Side-chain chemistry at a nanobody interface with Excise

Excise is a small protein whose nonpolar side chains lie close to charged ones. A binder must therefore cover greasy surface without stranding polar groups away from water. Here a nanobody was altered in successive steps, each compared with the best design so far. All structures and outcomes came from computer prediction, and none was measured.

Target sequence: MRKAVAQSATPADSPVNEAIRVGLARRRATQGALATHLQLSQPAIHRRMTGKVAWRISELVDVAAFLGLQVSELVADEMASR

Starting nanobody: QVQLVESGGGLVQAGGSLRLSCTASGRTDSIYVTAWFRQAPGKERDRVSAIYFLEGKIWYHDSVKGRFTISRDNAKNTVYLQMNSLKPEDTAVYYCAALVDSDDGNPGLYVYWGQGTQVTVSS

Structure prediction before any mutation:
């Protein structure tokens, strides 16, 4: 029997979103600047950062590039959080 | 949905070797990371090694560097953990886990786990 553990619908504080917040803070960048980089509206970024819309891995590639990180750095804690 | 099945565990004497296998089935084309974890009795689960398919990056916990090697056979949908120079401290249940960004059409970051395989290293 396998177990699947991942939550995308509720908390804004998911490990991936926390990693993004830390990255934004270190770069001194806003969600608006991130939105511009991803060619998304600010409300679209807000929905992802509040957990209302799930990130796609392809989007996280662009987020990582904006933050000067690798995707592995954004998703490492998501696997460990079980 | 993805299913993971571990195999290759067993009893081995210290200094010996084992190769663990993690075979994926189902929607395996959506797997972005496969990792090995282990949990010894009375201890918390620890991340042992991971292979990140997008970046081609491999990660090892310091306690296993130089002794364990993670590898992938895409044709068989299988990730391996070659464990050499085994120590009694490596005794644990070993689990593989996979990260995807959808489950049954639902977007999200999901982690699937295998059932675990016991590795016992005797002195």
């Amino acid at each position: 029997m396998r177990k699947a553990v991942a939550q995308s619908a509720t908390p804004a504080d998911s490990p991936v979103n926390e990693a993004i917040r830390v990255g934004l803070a270190r770069r001194r960048a806003t969600q608006g600047a991130l939105a511009t980089h991803l060619q998304l509206s600010q409300p679209a970024i807000h929905r992802r950062m509040t957990g209302k819309v799930a990130w796609r891995i392809s989007e996280l590639v662009d987020v990582a590039a904006f933050l000067g990180l690798q995707v592995s750095e954004l998703v490492a804690d998501e696997m460990a959080s079980r | 949905q993805v299913q993971l099945v571990e195999s290759g565990g067993g009893l081995v004497q210290a200094g010996g070797s084992l190769r663990l296998s993690c075979t994926a089935s189902g929607r395996t084309d959506s797997i972005y990371v496969t990792a090995w974890f282990r949990q010894a009795p009375g201890k918390e689960r620890d991340r042992v090694s991971a292979i990140y398919f997008l970046e081609g990056k491999i990660w090892y916990h310091d306690s296993v560097k130089g002794r364990f090697t993670i590898s992938r056979d895409n044709a068989k949908n299988t990730v391996y953990l070659q464990m050499n120079s085994l120590k009694p401290e490596d005794t644990a249940v070993y689990y593989c886990a996979a990260l995807v960004d959808s489950d049954d059409g639902n977007p999200g970051l999901y982690v699937y786990w295998g059932q675990g395989t016991q590795v016992t290293v005797s002195s």

Residues are numbered sequentially along each chain, without an antibody numbering scheme, and every swap is in the nanobody.

1. V33L/L54F/S102D changed one position in each CDR. Val33 lay against target Met79, while Leu54 grazed target Ile57 and Val61, and Ser102 grazed target Arg56. Predicted binding was weaker, and the starting design was kept. No reliable pose emerged; the larger side chains may have crowded the interface.

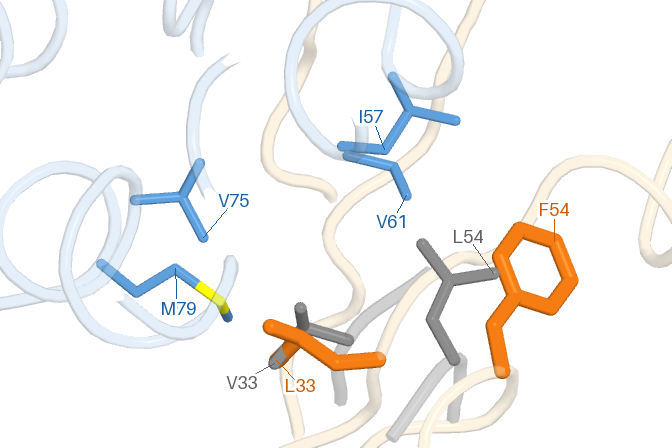
V33L and L54F near target Ile57, Val61, Val75 and Met79, with old side chains gray, new ones orange and target residues blue. Here and below, any dashes link polar atoms that lie close in one sampled model; the description keeps to bonds found in a majority of the models.

2. G105P/Y110Q altered CDR3, where Gly105 had no lasting contact and Tyr110 rested on target Ala6. The variant outperformed the start in silico and became the best design so far. Gln110 only brushed target Arg82, but Asp103 gained a salt bridge to target Arg56, and Leu109 traded target Val16 and Glu78 for a backbone hydrogen bond to Arg82. Framework Arg45 also lost its like-charge approach to that arginine. Pro105 made no steady contact, but may have stiffened the loop.

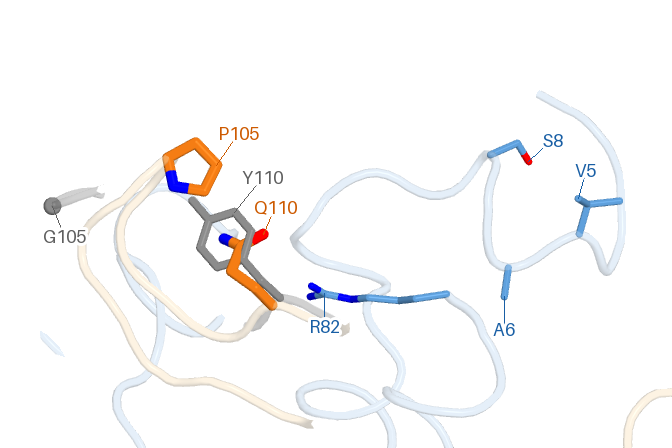
Y110Q and G105P with target Val5, Ala6, Ser8 and Arg82.

3. Y52F/P107S replaced CDR2 Tyr52, which leaned on target Ser72, and CDR3 Pro107, which skimmed target Ala54 and Arg56. The pair was predicted to be damaging and was dropped. Both new residues kept the old contacts, yet the salt bridge from Asp103 to target Arg56 disappeared, perhaps because the loop loosened without proline.

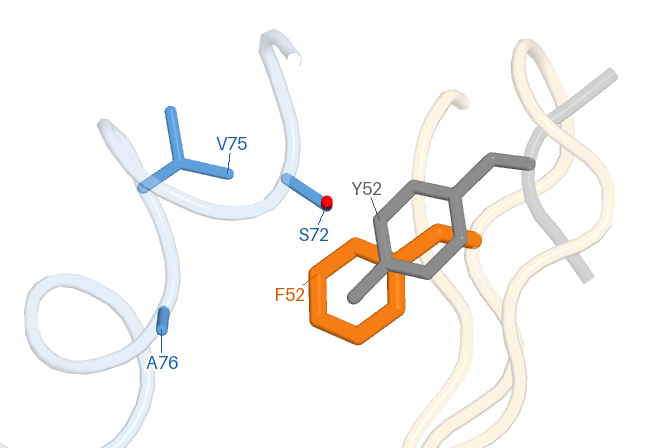
Y52F beside target Ser72, Val75 and Ala76.

4. S102D/L109G/Q110Y fell within CDR3. Leu109 touched target Ile57 and bonded through its backbone to target Arg82; Ser102 and Gln110 had only glancing contacts. This design was expected to be a much weaker binder and was discarded. It could not be placed confidently. Glycine offers no packing and adds flexibility, though the other swaps may have contributed.

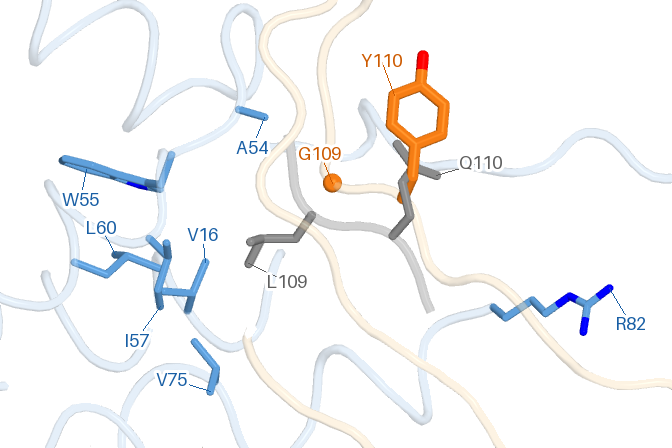
L109G and Q110Y with target Val16, Trp55, Ile57, Leu60 and Arg82.

5. E55Q/D101S neutralized two acids. CDR2 Glu55 hydrogen-bonded to the backbone of target Val71, while CDR3 Asp101 formed a salt bridge with target Arg56 and a hydrogen bond to the Ile57 backbone. Predicted binding was far weaker, so neither swap was kept. No dependable pose remained, plausibly because serine could not replace a carboxylate serving two partners.

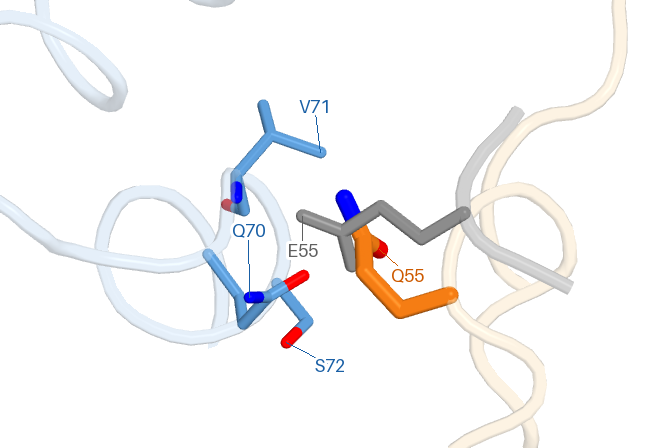
E55Q next to target Gln70, Val71 and Ser72.

6. Y52E/K57S/G108A removed the contacts of CDR2 Tyr52 and Lys57 with target Ser72, and of Lys57 with Gln70, and added a methyl at CDR3 Gly108, near target residues 54 to 56. The set was predicted to be tolerated, without gain, and was not adopted. The pose shifted: Glu52 took over from Glu55 in bonding to the target Val71 backbone, Ile58 bonded to target Gln70 and Trp59 reached target Glu73. These contacts may have offset the losses.

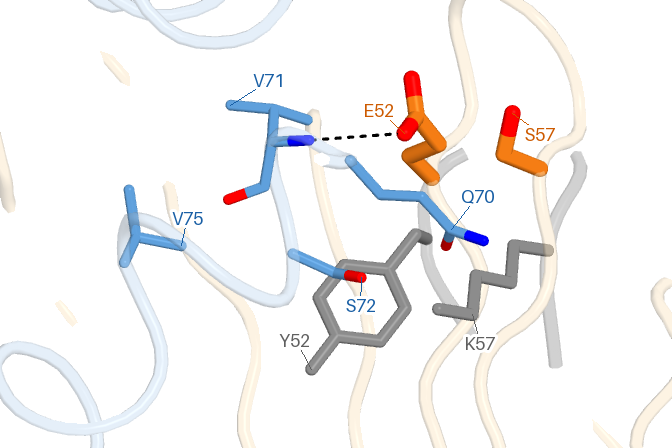
Y52E and K57S with target Gln70, Val71, Ser72 and Val75.

7. A35K/L54V/S102I changed CDR1 Ala35, which sat against target Met79, along with the lightly engaged Leu54 and Ser102. The variant underperformed severely in silico and was set aside. Its placement was uncertain; a long, charged lysine probably suited the snug nonpolar contact poorly.

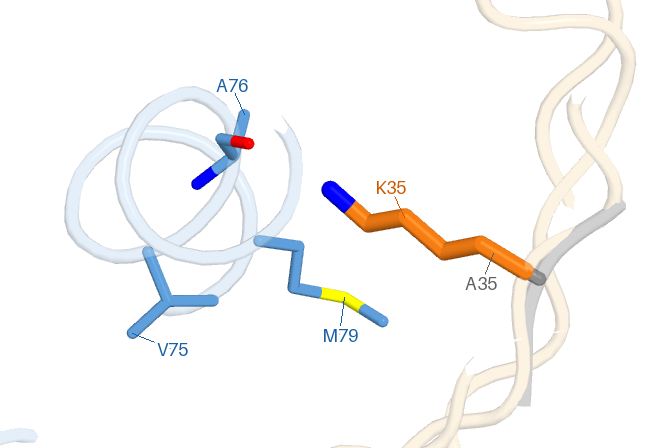
A35K laid onto the earlier design's pose, near target Val75, Ala76 and Met79.

8. E55P/D103I/G108E replaced Glu55, bonded to target Val71, Asp103, paired with target Arg56, and the marginally contacting Gly108. It was predicted to bind much worse and went no further. No credible complex was obtained. Two polar links were removed at once, and proline may also have distorted CDR2.

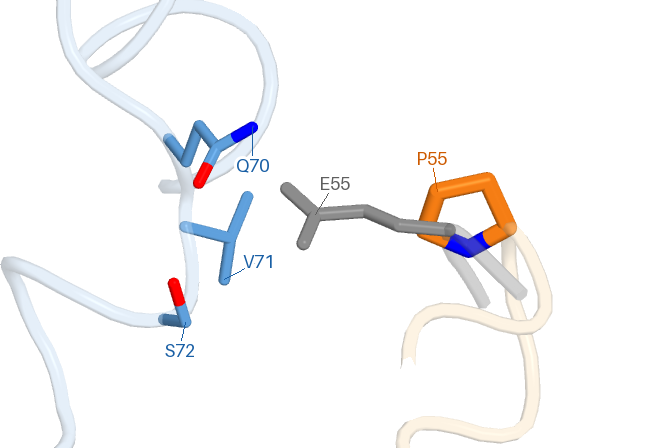
E55P laid onto the earlier design's pose, beside target Gln70, Val71 and Ser72.

9. E55D/P107G shortened the acid that reached target Val71 and removed the proline near target Ala54 and Arg56. Predicted binding was weaker, leaving the step 2 design in place. Asp55 fell short of the hydrogen bond, and Asp103 lost its salt bridge, although the Ser102 backbone gained a bond to target Arg56. As in step 3, the bridge went when Pro107 did, suggesting that the proline helped position it.

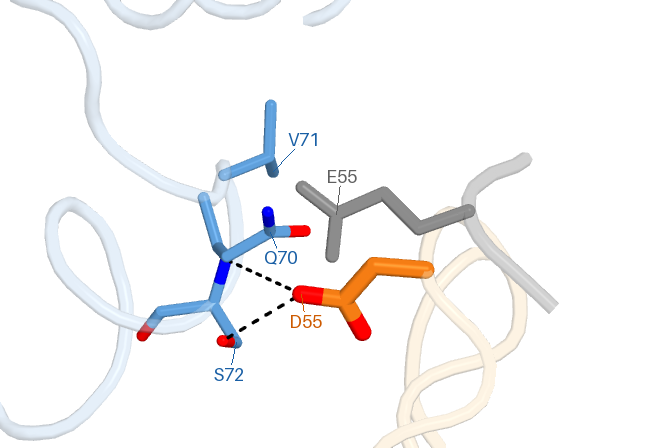
E55D with target Gln70, Val71 and Ser72.

10. T34I/Y52F/E55D combined a swap at CDR1 Thr34, which had no steady contact, with swaps at Tyr52, on target Ser72, and Glu55, on target Val71. The variant greatly outperformed the best design so far in silico and replaced it. Phe52 now nestled against target Ile57, Val61 and Val71, while neither Ile34 nor Asp55 held a contact. Trp59 gained target Glu73 and framework Trp113 gained target Ala80. Y52F and E55D had each appeared in a losing variant; together, the shorter acid may have cleared the ring's way to the nonpolar patch. Ile34 or the retained Pro107 could also have mattered.

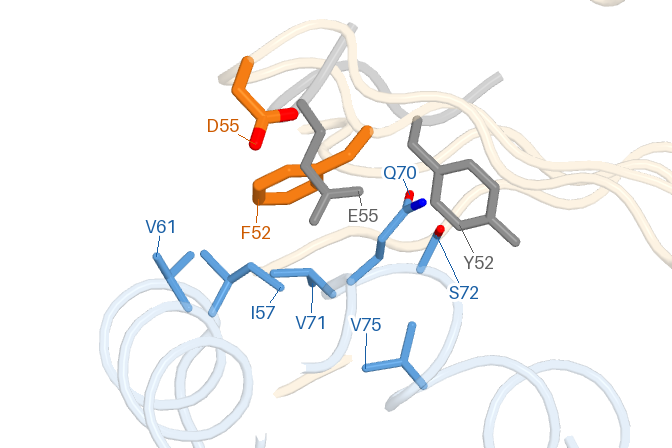
Y52F and E55D with target Ile57, Val61, Gln70, Val71, Ser72 and Val75.

11. F52L/S102G reduced the side chain on that patch and removed the one grazing target Arg56. The design was expected to be a weaker binder and was not retained. Leu52 reached only target Val71, suggesting that it was too small to span the patch. Gly102 bonded through its backbone to target Arg56, but the Asp103 bridge was lost, as were the contacts of Val33 and Ala35 with target Met79.

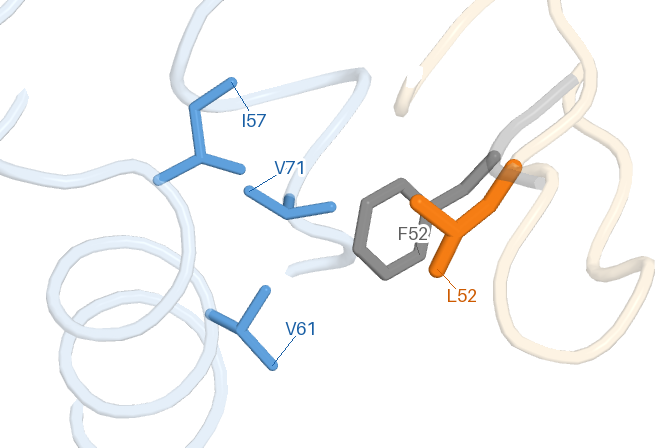
F52L against target Ile57, Val61 and Val71.

12. Y32M/W59R/P107T exchanged CDR1 Tyr32, on target Ile57, CDR2 Trp59, on target Glu73, and Pro107, at the edge of the site. The combination was predicted to be highly damaging and was rejected. Met32 still touched target Ile57, Arg59 hydrogen-bonded to target Ser72, and Thr107 made only faint contacts. Phe52, however, slipped off target Ile57 and Val61 onto Ser72, which probably cost more than the new bonds returned.

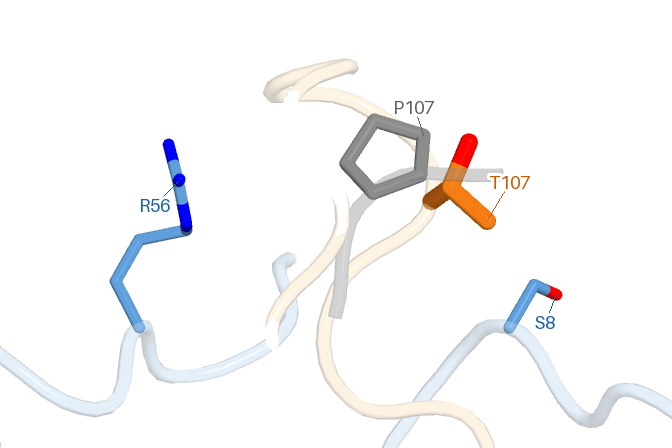
P107T near target Ser8 and Arg56.

13. F52Y/G56D/N106T restored a hydroxyl to the ring on the nonpolar patch and changed Gly56 and Asn106, neither in steady contact. Predicted binding was much weaker, and the step 10 design stood. Asp56 and Thr106 stayed clear of the target, while Tyr52 lay on target Ser72 and Val75 instead of the patch. The cost of burying a hydroxyl could explain the move.

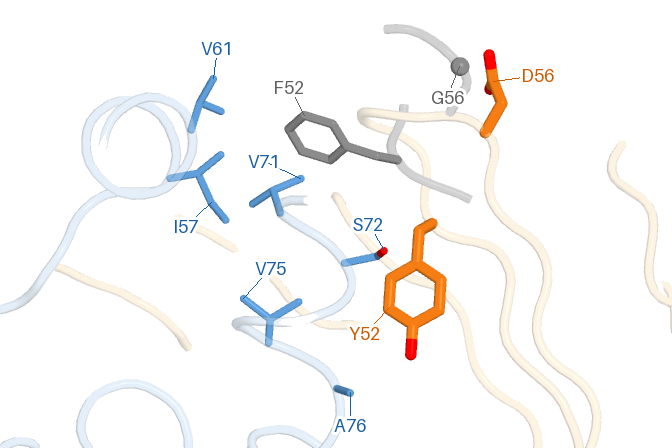
F52Y and G56D with target Ile57, Val61, Val71, Ser72, Val75 and Ala76.

14. K57R/L109A changed Lys57, barely in reach of target Gln70, and Leu109, whose backbone bonded to target Arg82. The variant was predicted to bind far worse and was abandoned. As in step 4, a smaller residue at 109 came with no trustworthy pose. Alanine could in principle make the same backbone bond, so the leucine may have supported the loop's shape.

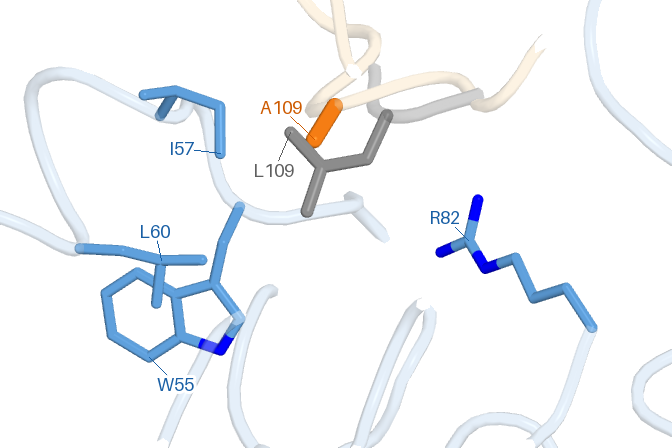
L109A with target Trp55, Ile57, Leu60 and Arg82.

15. F52G/G108R stripped the ring from target Ile57, Val61 and Val71 and replaced the glycine bordering target Arg56. It underperformed by a wide margin in silico and was not carried forward. Gly52 merely brushed target Ser72, and Arg108 pressed against target Ala54 and Arg56. Lost packing and repulsion between the arginines were both likely costs.

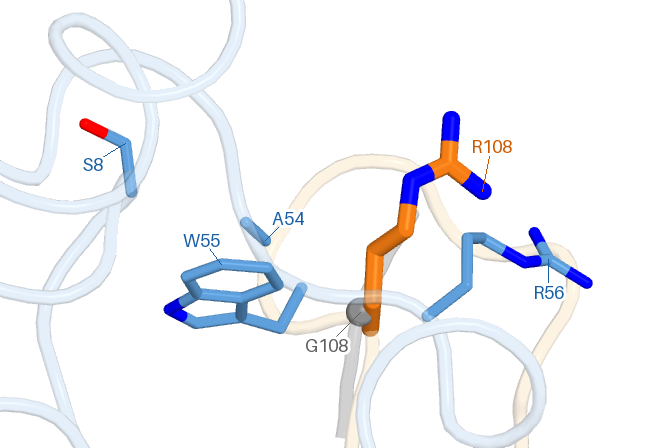
G108R beside target Ser8, Ala54, Trp55 and Arg56.

16. K57R/I58V/D101E made conservative swaps at Lys57 and Ile58, both by target Gln70, and at Asp101, which gripped target Arg56 and Ile57. Predicted binding was essentially unchanged, and the best design so far remained. Glu101 and Val58 preserved the old interactions, and the nanobody's Arg57 settled on target Gln70. Charge thus appeared to matter more than length at 101, and the tolerance of K57R pointed to L109A as the likelier liability in step 14.

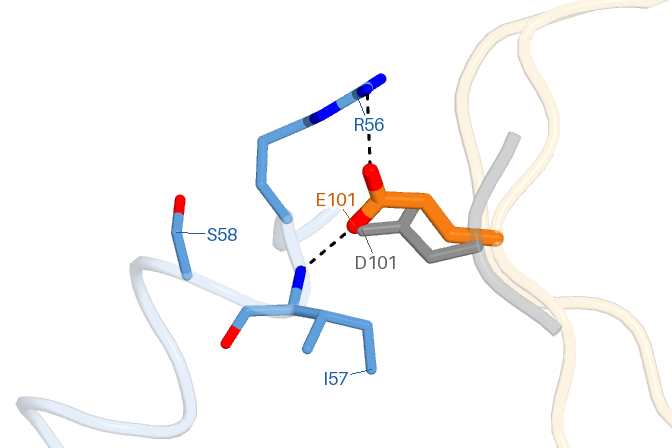
D101E with target Arg56, Ile57 and Ser58.

17. I58L/L99I/V111N altered Ile58, backbone-bonded to target Gln70, and two CDR3 residues: Leu99, on target Val75 and Met79, and Val111, on target Met79 and Arg82. The design was expected to be a far weaker binder and was dropped. The prediction settled on no firm pose. A polar amide and altered branching may both have spoiled the fit around the methionine.

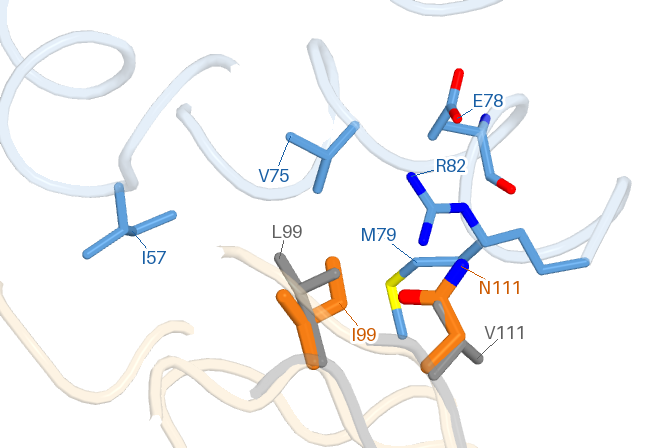
V111N and L99I laid onto the earlier design's pose, with target Ile57, Val75, Glu78, Met79 and Arg82.

18. Y32L/K57L/V111P replaced Tyr32, on target Ile57, Lys57, near target Gln70, and Val111, on target Met79 and Arg82. These swaps were predicted to be severely damaging and were not kept. The binding mode was unresolved. Proline lacks a backbone NH and may have bent the base of CDR3, although its share of the loss could not be separated.

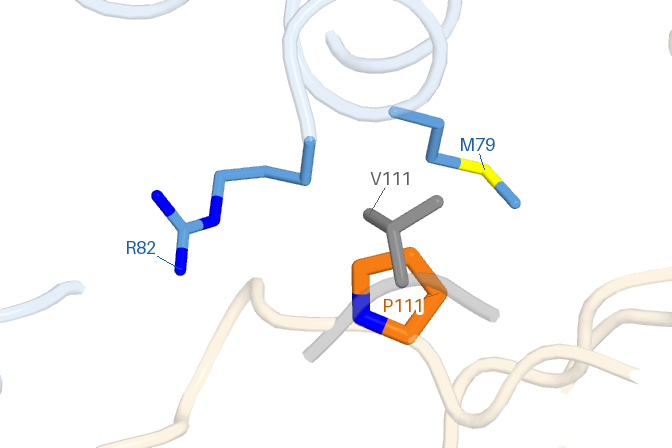
V111P next to target Met79 and Arg82.

The best design overall came from step 10 and carried T34I/Y52F/E55D/G105P/Y110Q. It had a confidently modelled interface and was predicted to bind far better than the start.

Final nanobody: QVQLVESGGGLVQAGGSLRLSCTASGRTDSIYVIAWFRQAPGKERDRVSAIFFLDGKIWYHDSVKGRFTISRDNAKNTVYLQMNSLKPEDTAVYYCAALVDSDDPNPGLQVYWGQGTQVTVSS

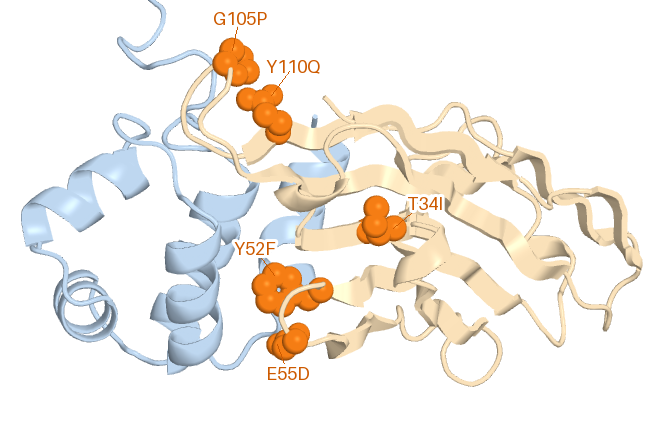
The final complex, with the target pale blue, the nanobody pale orange and side chains that differ from the start as orange spheres.

Because swaps always came in groups, preferences at single positions remained inferences. The predictions favored a close, nonpolar fit around target Met79, supplied by nanobody Val33, Ala35, Phe37, Leu99 and Val111. They favored phenylalanine at 52 across target Ile57, Val61 and Val71, alongside the short Asp55, with Tyr32 also on Ile57. Target Arg56 was best met by acids: aspartate or glutamate at 101 and aspartate at 103, in a loop retaining Pro107 and Leu109. At the rim, nanobody Arg47 paired with target Asp77, Trp59 covered target Glu73, and Ile58, Leu109 and Trp113 made backbone-mediated hydrogen bonds with target Gln70 or Arg82. The predictions argued against charged or polar side chains beside target Met79, a positive charge next to target Arg56, smaller residues at 109, and shrinking or hydroxylating Phe52 once it occupied the nonpolar patch.